The target was a carboxymuconolactone decarboxylase-like domain-containing protein from Alphaproteobacteria.

Target sequence: MTSEALHTDTYARGKALSEQVNPGMEEALQARYDALVPGLSRTIVDVAYGQFYTRGTVDEKTRLLATVAALAALGGQTRPQLKVNVASARAVGATREEISEIIFQMALYGGLPSMINALNAAIEVFEAEEAADG

Starting minibinder sequence: MTREEKNKKKIAVIYQAMIKILVKAGVLKSQEEIDELYETFRRLDEKGKAGFVNFELIADPTGADAAASYRRIKEAAAQ

Modelled complex:
């Protein structure tokens, strides 16, 4: 994608992706935060989705695995966000083995307790997938 | 499996995560209440609002105010 194309129709591109993967998320953000921080919901869709996630240089699986690594290293207060991103990585073809290995290696940066907590969070996602399949 | 089908499976995982938080917090006390919330989730799917539940997981990751999340989810499904 050319430099010009990366900055064209960024909100429309971001809205298309956010509605595909998180339907209604912009409206949820708007309802809760936009009165306090004008434009917050649109900025997230326009910038995060339309200008970061849709760049295409790194495929979606690789991007989501990088996000899982970052959240695992940050530690326990990100546990539901970690679970959502593990589920997202699974949805685009990441294997349970790939996710578990990445989380394990984050012990080097976030410590053993954070890594164990992140693995337990991933296990909860895998168990929920099994329940959804049954 | 299509991207749409994979995303529906992801959304199901999100819904289960929310139910676990609400049960642990004592907001859902019976199977009947859990079943009613699954109907609420179905209405969110029909309206393209599954992201409201995802947002509540992000906004209150420990379920510290799980009752408020529950109310907002129900309100979103009713709109």
């Amino acid at each position: 994608m050319t430099s010009e194309a990366l900055h064209t129709d960024t909100y429309a591109r971001g809205k298309a992706l956010s509605e595909q993967v998180n339907p209604g998320m912009e409206e949820a953000l708007q309802a809760r935060y936009d009165a306090l921080v004008p434009g917050l919901s649109r900025t997230i869709v326009d910038v995060a989705y339309g200008q970061f996630y849709t760049r295409g240089t790194v495929d979606e699986k690789t991007r989501l695995l990088a996000t899982v690594a970052a959240l695992a290293a940050l530690g326990g207060q990100t546990r539901p966000q970690l679970k959502v991103n593990v589920a997202s990585a699974r949805a685009v073809g990441a294997t349970r083995e790939e996710i578990s290995e990445i989380i394990f290696q984050m012990a080097l940066y976030g410590g053993l307790p954070s890594m164990i907590n992140a693995l337990n969070a991933a296990i909860e996602v895998f168990e929920a997938e099994e329940a959804a399949d049954g | 499996m299509t991207r749409e089908e994979k995303n529906k499976k992801k959304i199901a995982v999100i819904y289960q995560a929310m139910i676990k938080i609400l049960v642990k917090a004592g907001v859902l006390k019976s199977q009947e209440e859990i079943d009613e919330l699954y109907e609420t989730f179905r209405r969110l799917d029909e309206k393209g609002k599954a992201g409201f539940v995802n947002f509540e997981l992000i906004a209150d990751p420990t379920g510290a105010d799980a009752a408020a999340s529950y109310r907002r989810i129900k309100e979103a499904a009713a709109q």

All structures and outcomes described here were computed, and none was verified in the laboratory.

## Mutant 1: Gly48

Changing glycine 48 to tyrosine, in a binder loop, gave a mutant that scored below the starting design. Neither protein could be placed reliably on the target, so contacts could not explain the difference. The starting design remained the current lead.

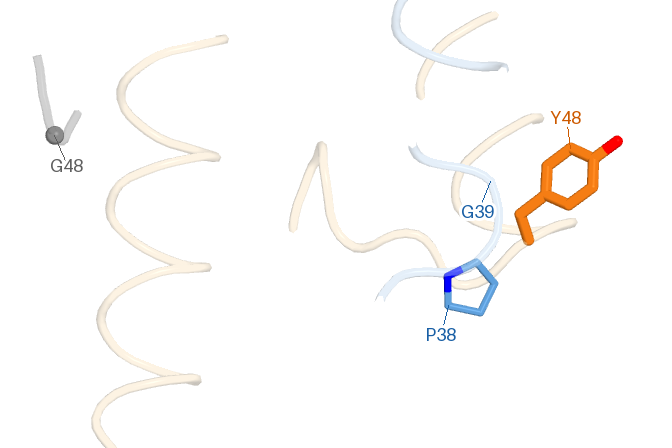
Glycine 48 to tyrosine near target Pro38 and Gly39, with the old binder laid onto the new pose, the old residue in gray, the new in orange and target residues in blue. Dashes in these pictures mark polar contacts in a single prediction; the discussion ignores those that don't recur across predictions.

## Mutant 2: Asn54

Asparagine 54 to isoleucine, in the binder's third helix, was predicted to boost binding. The binder now took a well-defined position, with Ile54 resting against target Asn22 and Val84. A branched hydrocarbon probably suited the nonpolar valine better than an amide, which is costly to bury without hydrogen-bond partners. This mutant became the current lead.

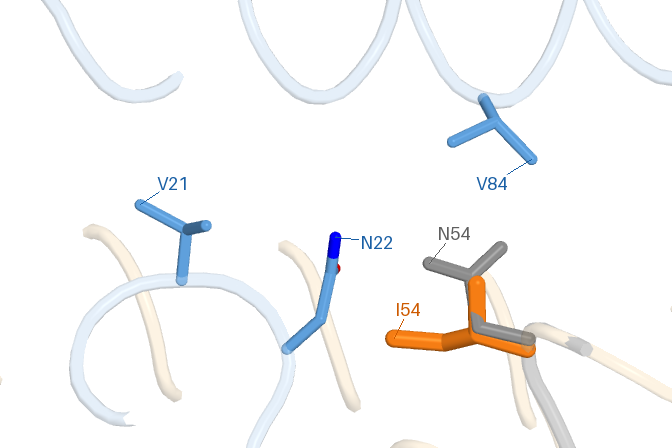
Asparagine 54 to isoleucine, with target Val21, Asn22 and Val84.

## Mutant 3: Pro61

Proline 61 to leucine was expected to reduce affinity sharply. In the current lead, this loop proline lay against target Pro80, whereas the mutant had no dependable placement. Proline's ring restricts the backbone, so it may have held the loop in shape as well as supplying a compact nonpolar contact. Pro61 was kept.

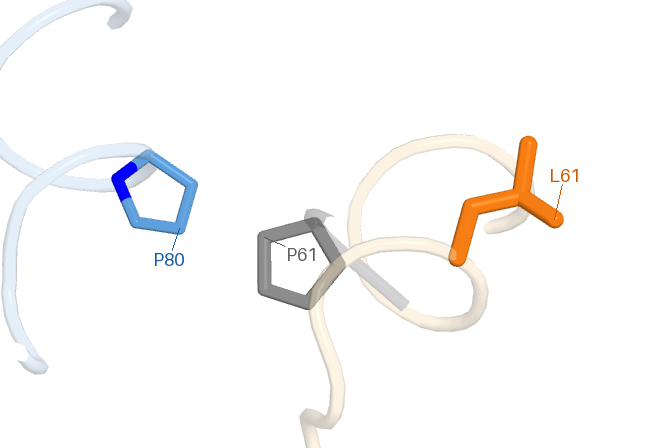
Proline 61 to leucine beside target Pro80, with the mutant laid onto the earlier pose.

## Mutant 4: Asn7 and Gly48

Together, asparagine 7 to histidine and glycine 48 to threonine scored far below the current lead. Asn7, in the binder's first helix, had hydrogen-bonded to the backbone of target Gln20 and touched Val21, while Gly48 had made a backbone-to-backbone hydrogen bond with target Gly24. The mutant's position was uncertain. Either larger side chain might have disturbed this close approach, and both changes were dropped.

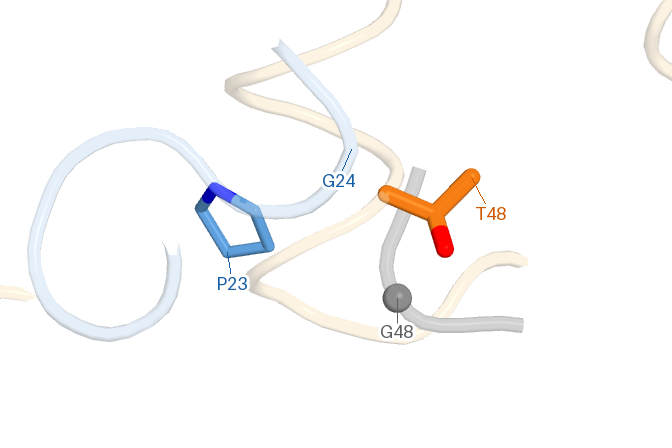
Glycine 48 to threonine near target Pro23 and Gly24, with the mutant laid onto the earlier pose.

## Mutant 5: Glu56

Glutamate 56 to leucine, in the third helix, was predicted to diminish binding greatly. Glu56 had formed a salt bridge with target Arg32, and the mutant could no longer be docked with confidence. Leucine offers no charge to pair with an arginine, which suggested that the bridge helped anchor this helix. The glutamate stayed.

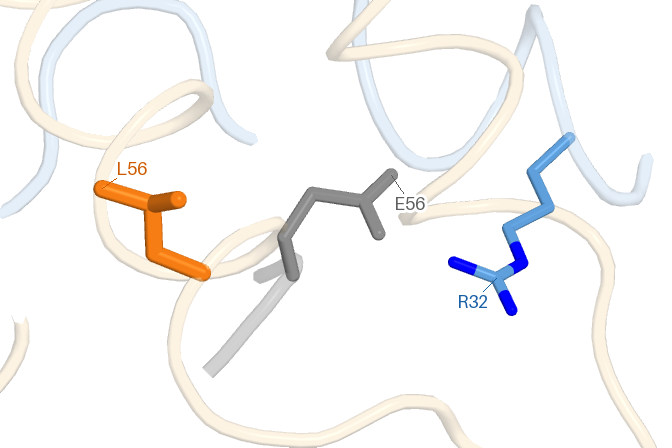
Glutamate 56 to leucine beside target Arg32, with the mutant laid onto the earlier pose.

## Mutant 6: Ala17

Alanine 17 to leucine, in the first helix, was expected to enhance affinity substantially. Alanine had made no consistent target contact, but leucine reached Glu124, Val125 and Ala128 on the target's last helix, probably filling space that a methyl group left empty. Elsewhere, binder Ala59 came against target Arg32, and binder Lys9 lost its salt bridge to target Asp133. The mutant became the current lead, carrying Leu17 and Ile54.

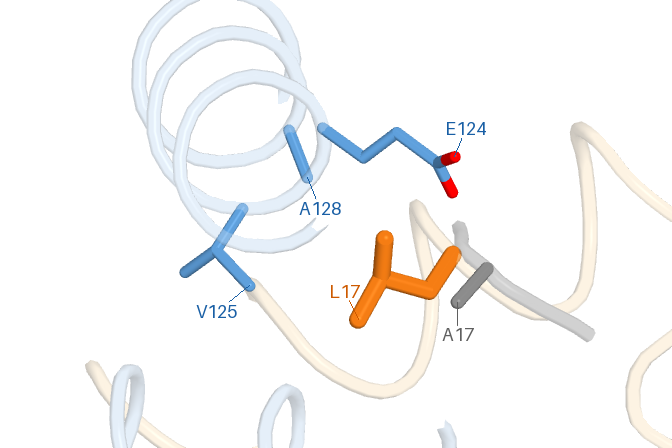
Alanine 17 to leucine, with target Glu124, Val125 and Ala128.

## Mutant 7: Gly48

Glycine 48 to tyrosine, tried again on this new background, scored far below the current lead. The backbone hydrogen bond to target Gly24 survived, so the contacts did not account for the drop. The aromatic ring may have been hard to accommodate in this loop. Gly48 was retained.

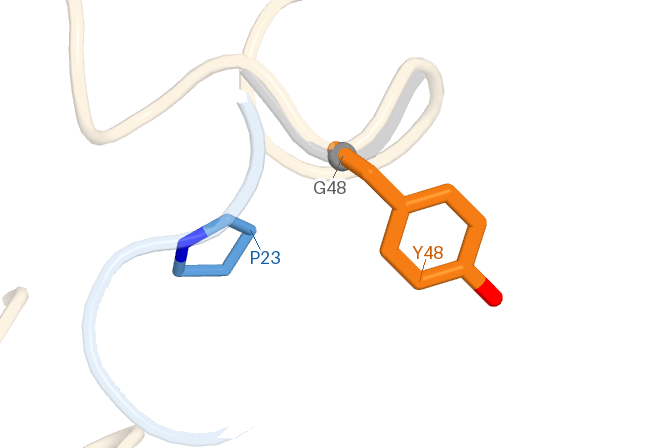
Glycine 48 to tyrosine beside target Pro23.

## Mutant 8: Leu57

Leucine 57 to proline was expected to reduce affinity severely. Leu57 had only grazed target Pro80, yet the mutant lacked any reliable placement. Proline has no backbone amide hydrogen to donate within a helix, so distortion of the third helix was a likelier cause than loss of that faint contact. The change was discarded.

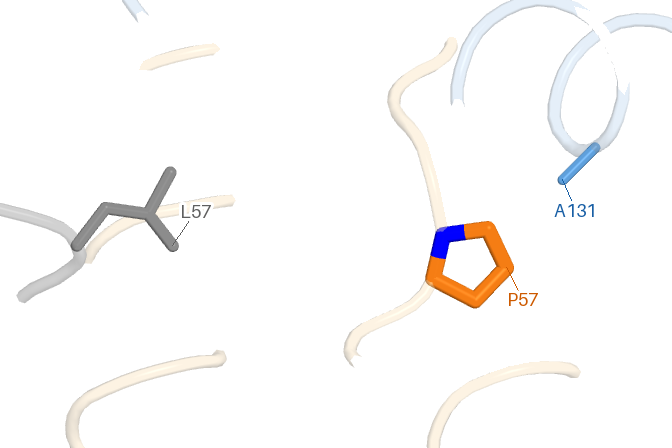
Leucine 57 to proline, with target Ala131 and the mutant laid onto the earlier pose.

## Mutant 9: Ile54 and Phe55

The combination of isoleucine 54 to valine and phenylalanine 55 to valine was predicted to boost binding. Val54 preserved the contacts with target Asn22 and Val84. Phe55 had lain against target Met25 and Leu29, while Val55 met Ala28 and Leu29. Binder Phe52 also gained contact with target Gly24, and binder Val13 lost contact with target Ala128.

Smaller side chains may have let the third helix sit more snugly, although neither change was tested alone. Both valines passed into the current lead.

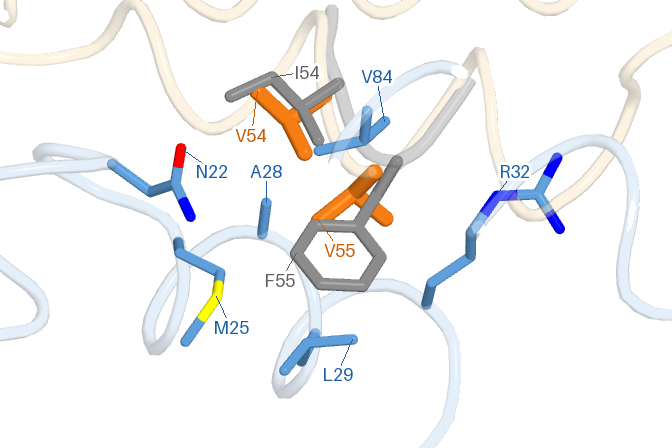
Isoleucine 54 to valine and phenylalanine 55 to valine, with target Asn22, Met25, Ala28, Leu29, Arg32 and Val84.

## Mutant 10: Phe52

Phenylalanine 52 to tyrosine, in the third helix, scored about level with the current lead. Both rings rested on target Gly24, Glu27 and Ala28, and the added hydroxyl apparently found no useful partner. Phe52 stayed.

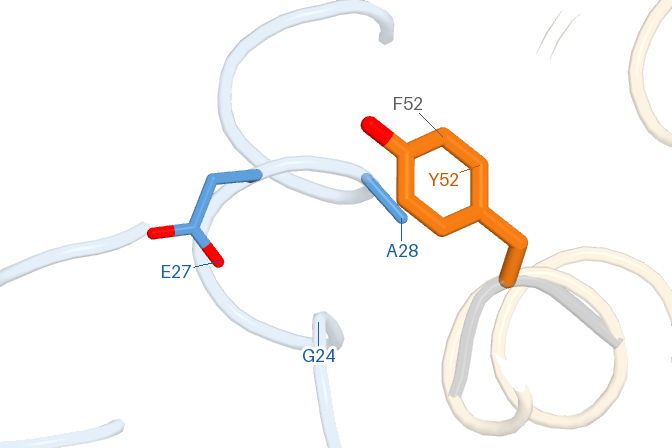
Phenylalanine 52 to tyrosine, with target Gly24, Glu27 and Ala28.

## Mutant 11: Lys10 and Ala50

Lysine 10 to methionine with alanine 50 to phenylalanine left predicted binding essentially unchanged. In the first helix, Met10 still touched target Ala87 and Ser88 but gave up lysine's hydrogen bonds to Asn22 and the Val21 backbone. In the third helix, Phe50 kept the backbone hydrogen bond to target Pro23 and added packing against Asn22 and Pro23.

Other contacts shifted too: binder Val54 parted from target Asn22, for example, and binder Lys9 approached the similarly charged target Arg90. Gains and losses may have cancelled, and neither change was kept.

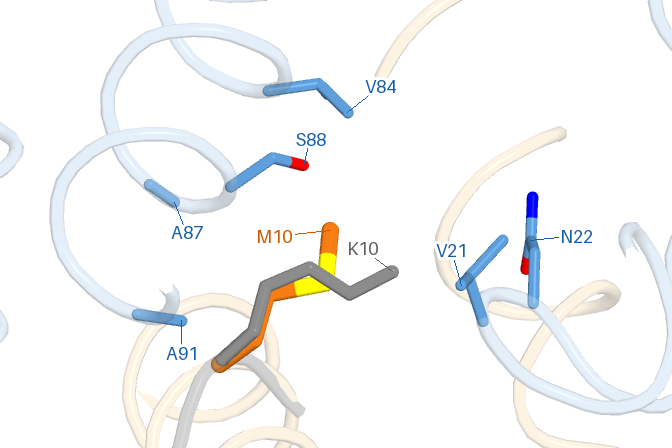
Lysine 10 to methionine, with target Val21, Asn22, Val84, Ala87, Ser88 and Ala91.

## Mutant 12: Gln16 and Phe52

Glutamine 16 to tryptophan plus phenylalanine 52 to lysine was expected to reduce affinity. In the first helix, Gln16 had spanned target Ala128, Ala131 and Ala132, but the bulkier tryptophan missed Ala132. Lys52 touched target Ala28 without the ring's contacts to Gly24 and Glu27. Both sites lost coverage, so the cost could not be assigned to either alone. The pair was set aside.

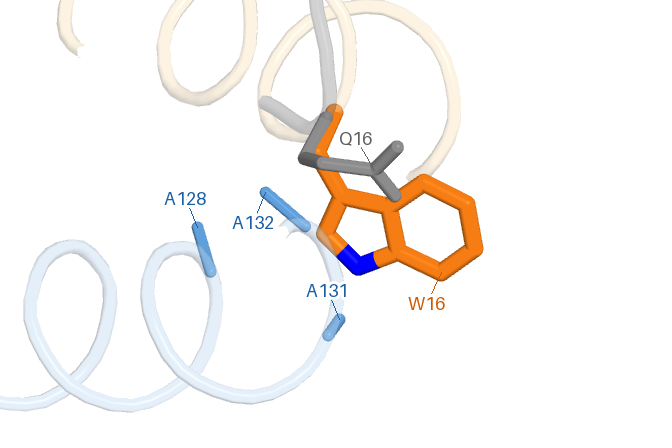
Glutamine 16 to tryptophan, with target Ala128, Ala131 and Ala132.

## Mutant 13: Phe52

Phenylalanine 52 to valine scored on a par with the current lead and was not adopted. Like lysine, valine reached only target Ala28, so the ring's contacts with Gly24 and Glu27 seemed dispensable. By inference, the previous mutant had suffered from Trp16, from lysine's charge or from their combination.

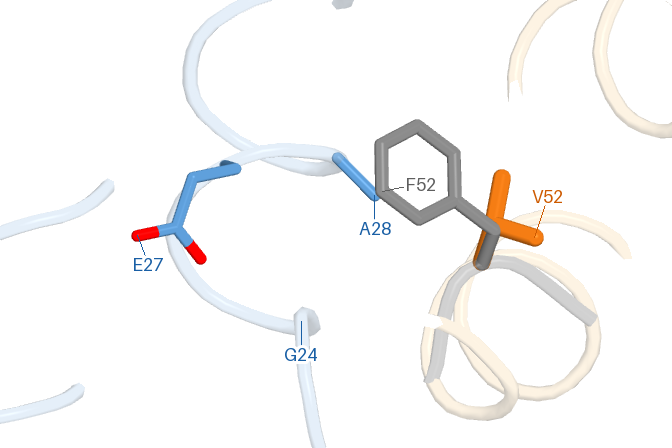
Phenylalanine 52 to valine, with target Gly24, Glu27 and Ala28.

## Mutant 14: Arg3

Arginine 3 to proline made little difference to expected affinity. Arg3 had lain against target Gln20, hydrogen-bonded to it and formed a salt bridge with Glu60, whereas proline merely brushed Gln20. Those interactions perhaps contributed little, and proline is generally easier to accept at the start of a helix than farther along it. The current lead kept Arg3.

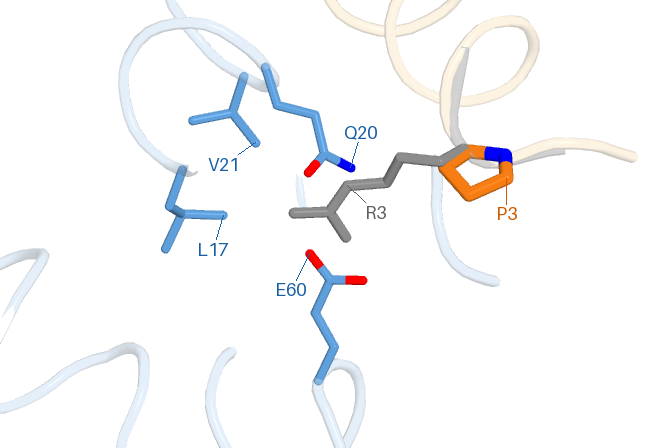
Arginine 3 to proline, with the target's Leu17, Gln20, Val21 and Glu60.

## Mutant 15: Asn7

Asparagine 7 to leucine was predicted neither to boost nor to diminish binding. Leucine lost the hydrogen bond to the target Gln20 backbone but touched Pro23 as well as Val21, possibly an even trade of polar for nonpolar contact. Asn7 was retained, though it appeared replaceable.

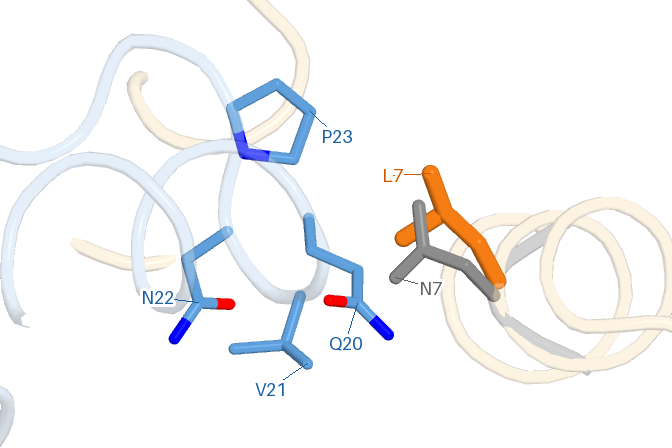
Asparagine 7 to leucine, with target Gln20, Val21, Asn22 and Pro23.

## Mutant 16: Ile11

Isoleucine 11 to phenylalanine, in the first helix, scored above the current lead. Isoleucine had only skimmed target Val21 and Pro23, while phenylalanine settled against Pro23. Aromatic faces pair well with proline rings, a plausible source of the gain. Among other shifts, binder Lys9 and Arg72 gained contact with target Ala91 and Arg32, respectively, and binder Asn7 drew away from target Val21. Phe11 was carried forward.

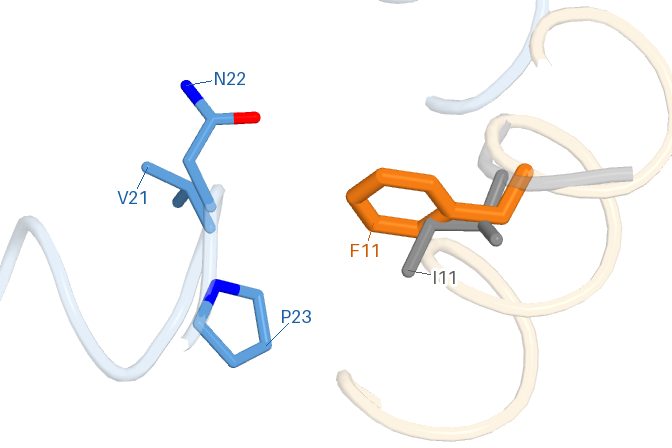
Isoleucine 11 to phenylalanine, with target Val21, Asn22 and Pro23.

## Mutant 17: Glu56

With glutamate 56 changed to aspartate, expected affinity stayed about the same. The shorter acid still formed the salt bridge with target Arg32, although binder Arg72 no longer packed there. Alongside the leucine mutant, this suggested that charge mattered more than length at position 56. Glu56 remained.

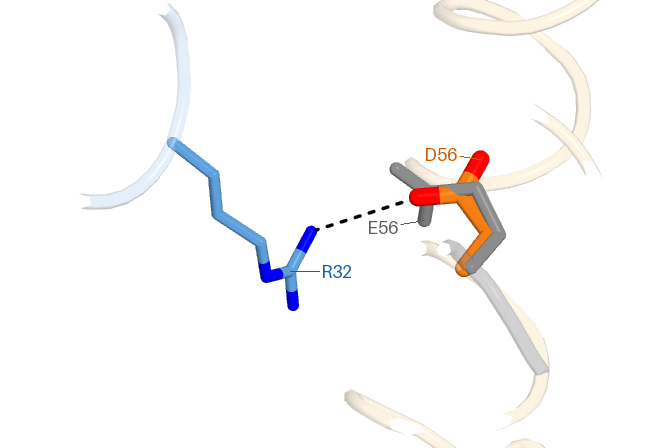
Glutamate 56 to aspartate beside target Arg32.

## Mutant 18: Gly48

Glycine 48 to lysine scored roughly level with the current lead and was not taken up. The backbone hydrogen bond with target Gly24 persisted. The loop therefore did not seem to require glycine: a flexible lysine perhaps fitted where tyrosine's rigid ring, and possibly the branched threonine, did not.

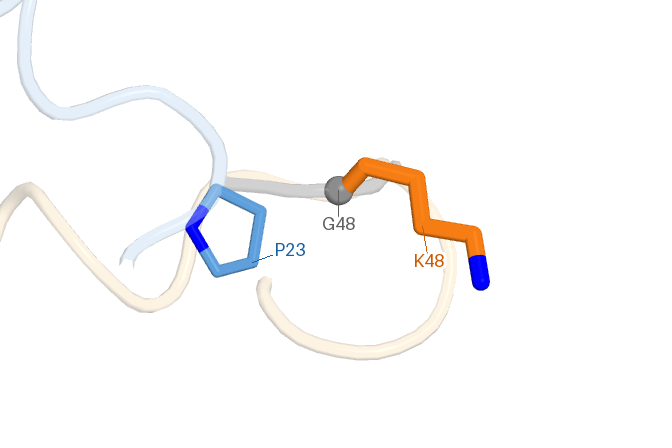
Glycine 48 to lysine beside target Pro23.

## The final design

Mutant 16 was the best overall and scored far above the start, with a confidently predicted interface. Its net changes were isoleucine 11 to phenylalanine, alanine 17 to leucine, asparagine 54 to valine and phenylalanine 55 to valine.

Final sequence: MTREEKNKKKFAVIYQLMIKILVKAGVLKSQEEIDELYETFRRLDEKGKAGFVVVELIADPTGADAAASYRRIKEAAAQ

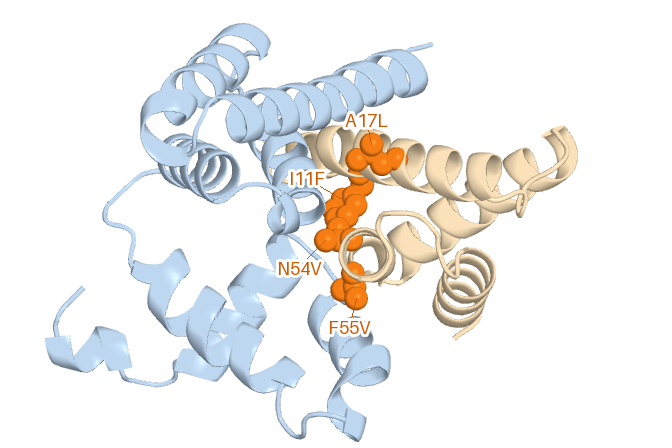
The whole final complex, with the target in pale blue, the binder in pale orange and side chains that differ from the start as orange spheres.

On the binder's first helix, the predictions favored an aromatic ring at position 11 against target Pro23 and a leucine at 17 reaching the target helix around Ala128. On the third helix, they favored compact nonpolar side chains at 54 and 55, tested as a pair of valines, facing target Val84 and the Met25, Ala28 and Leu29 patch. They also favored an acid at 56 for target Arg32 and a loop proline at 61 against target Pro80.

Binder positions 48, 50 and 51 held the target loop at Pro23 and Gly24 through backbone hydrogen bonds, while positions 3, 7 and 52 tolerated the single changes tried. The predictions argued against tyrosine at 48, an uncharged leucine at 56, proline at 57 and leucine at 61, and against pairing His7 with Thr48 or Trp16 with Lys52.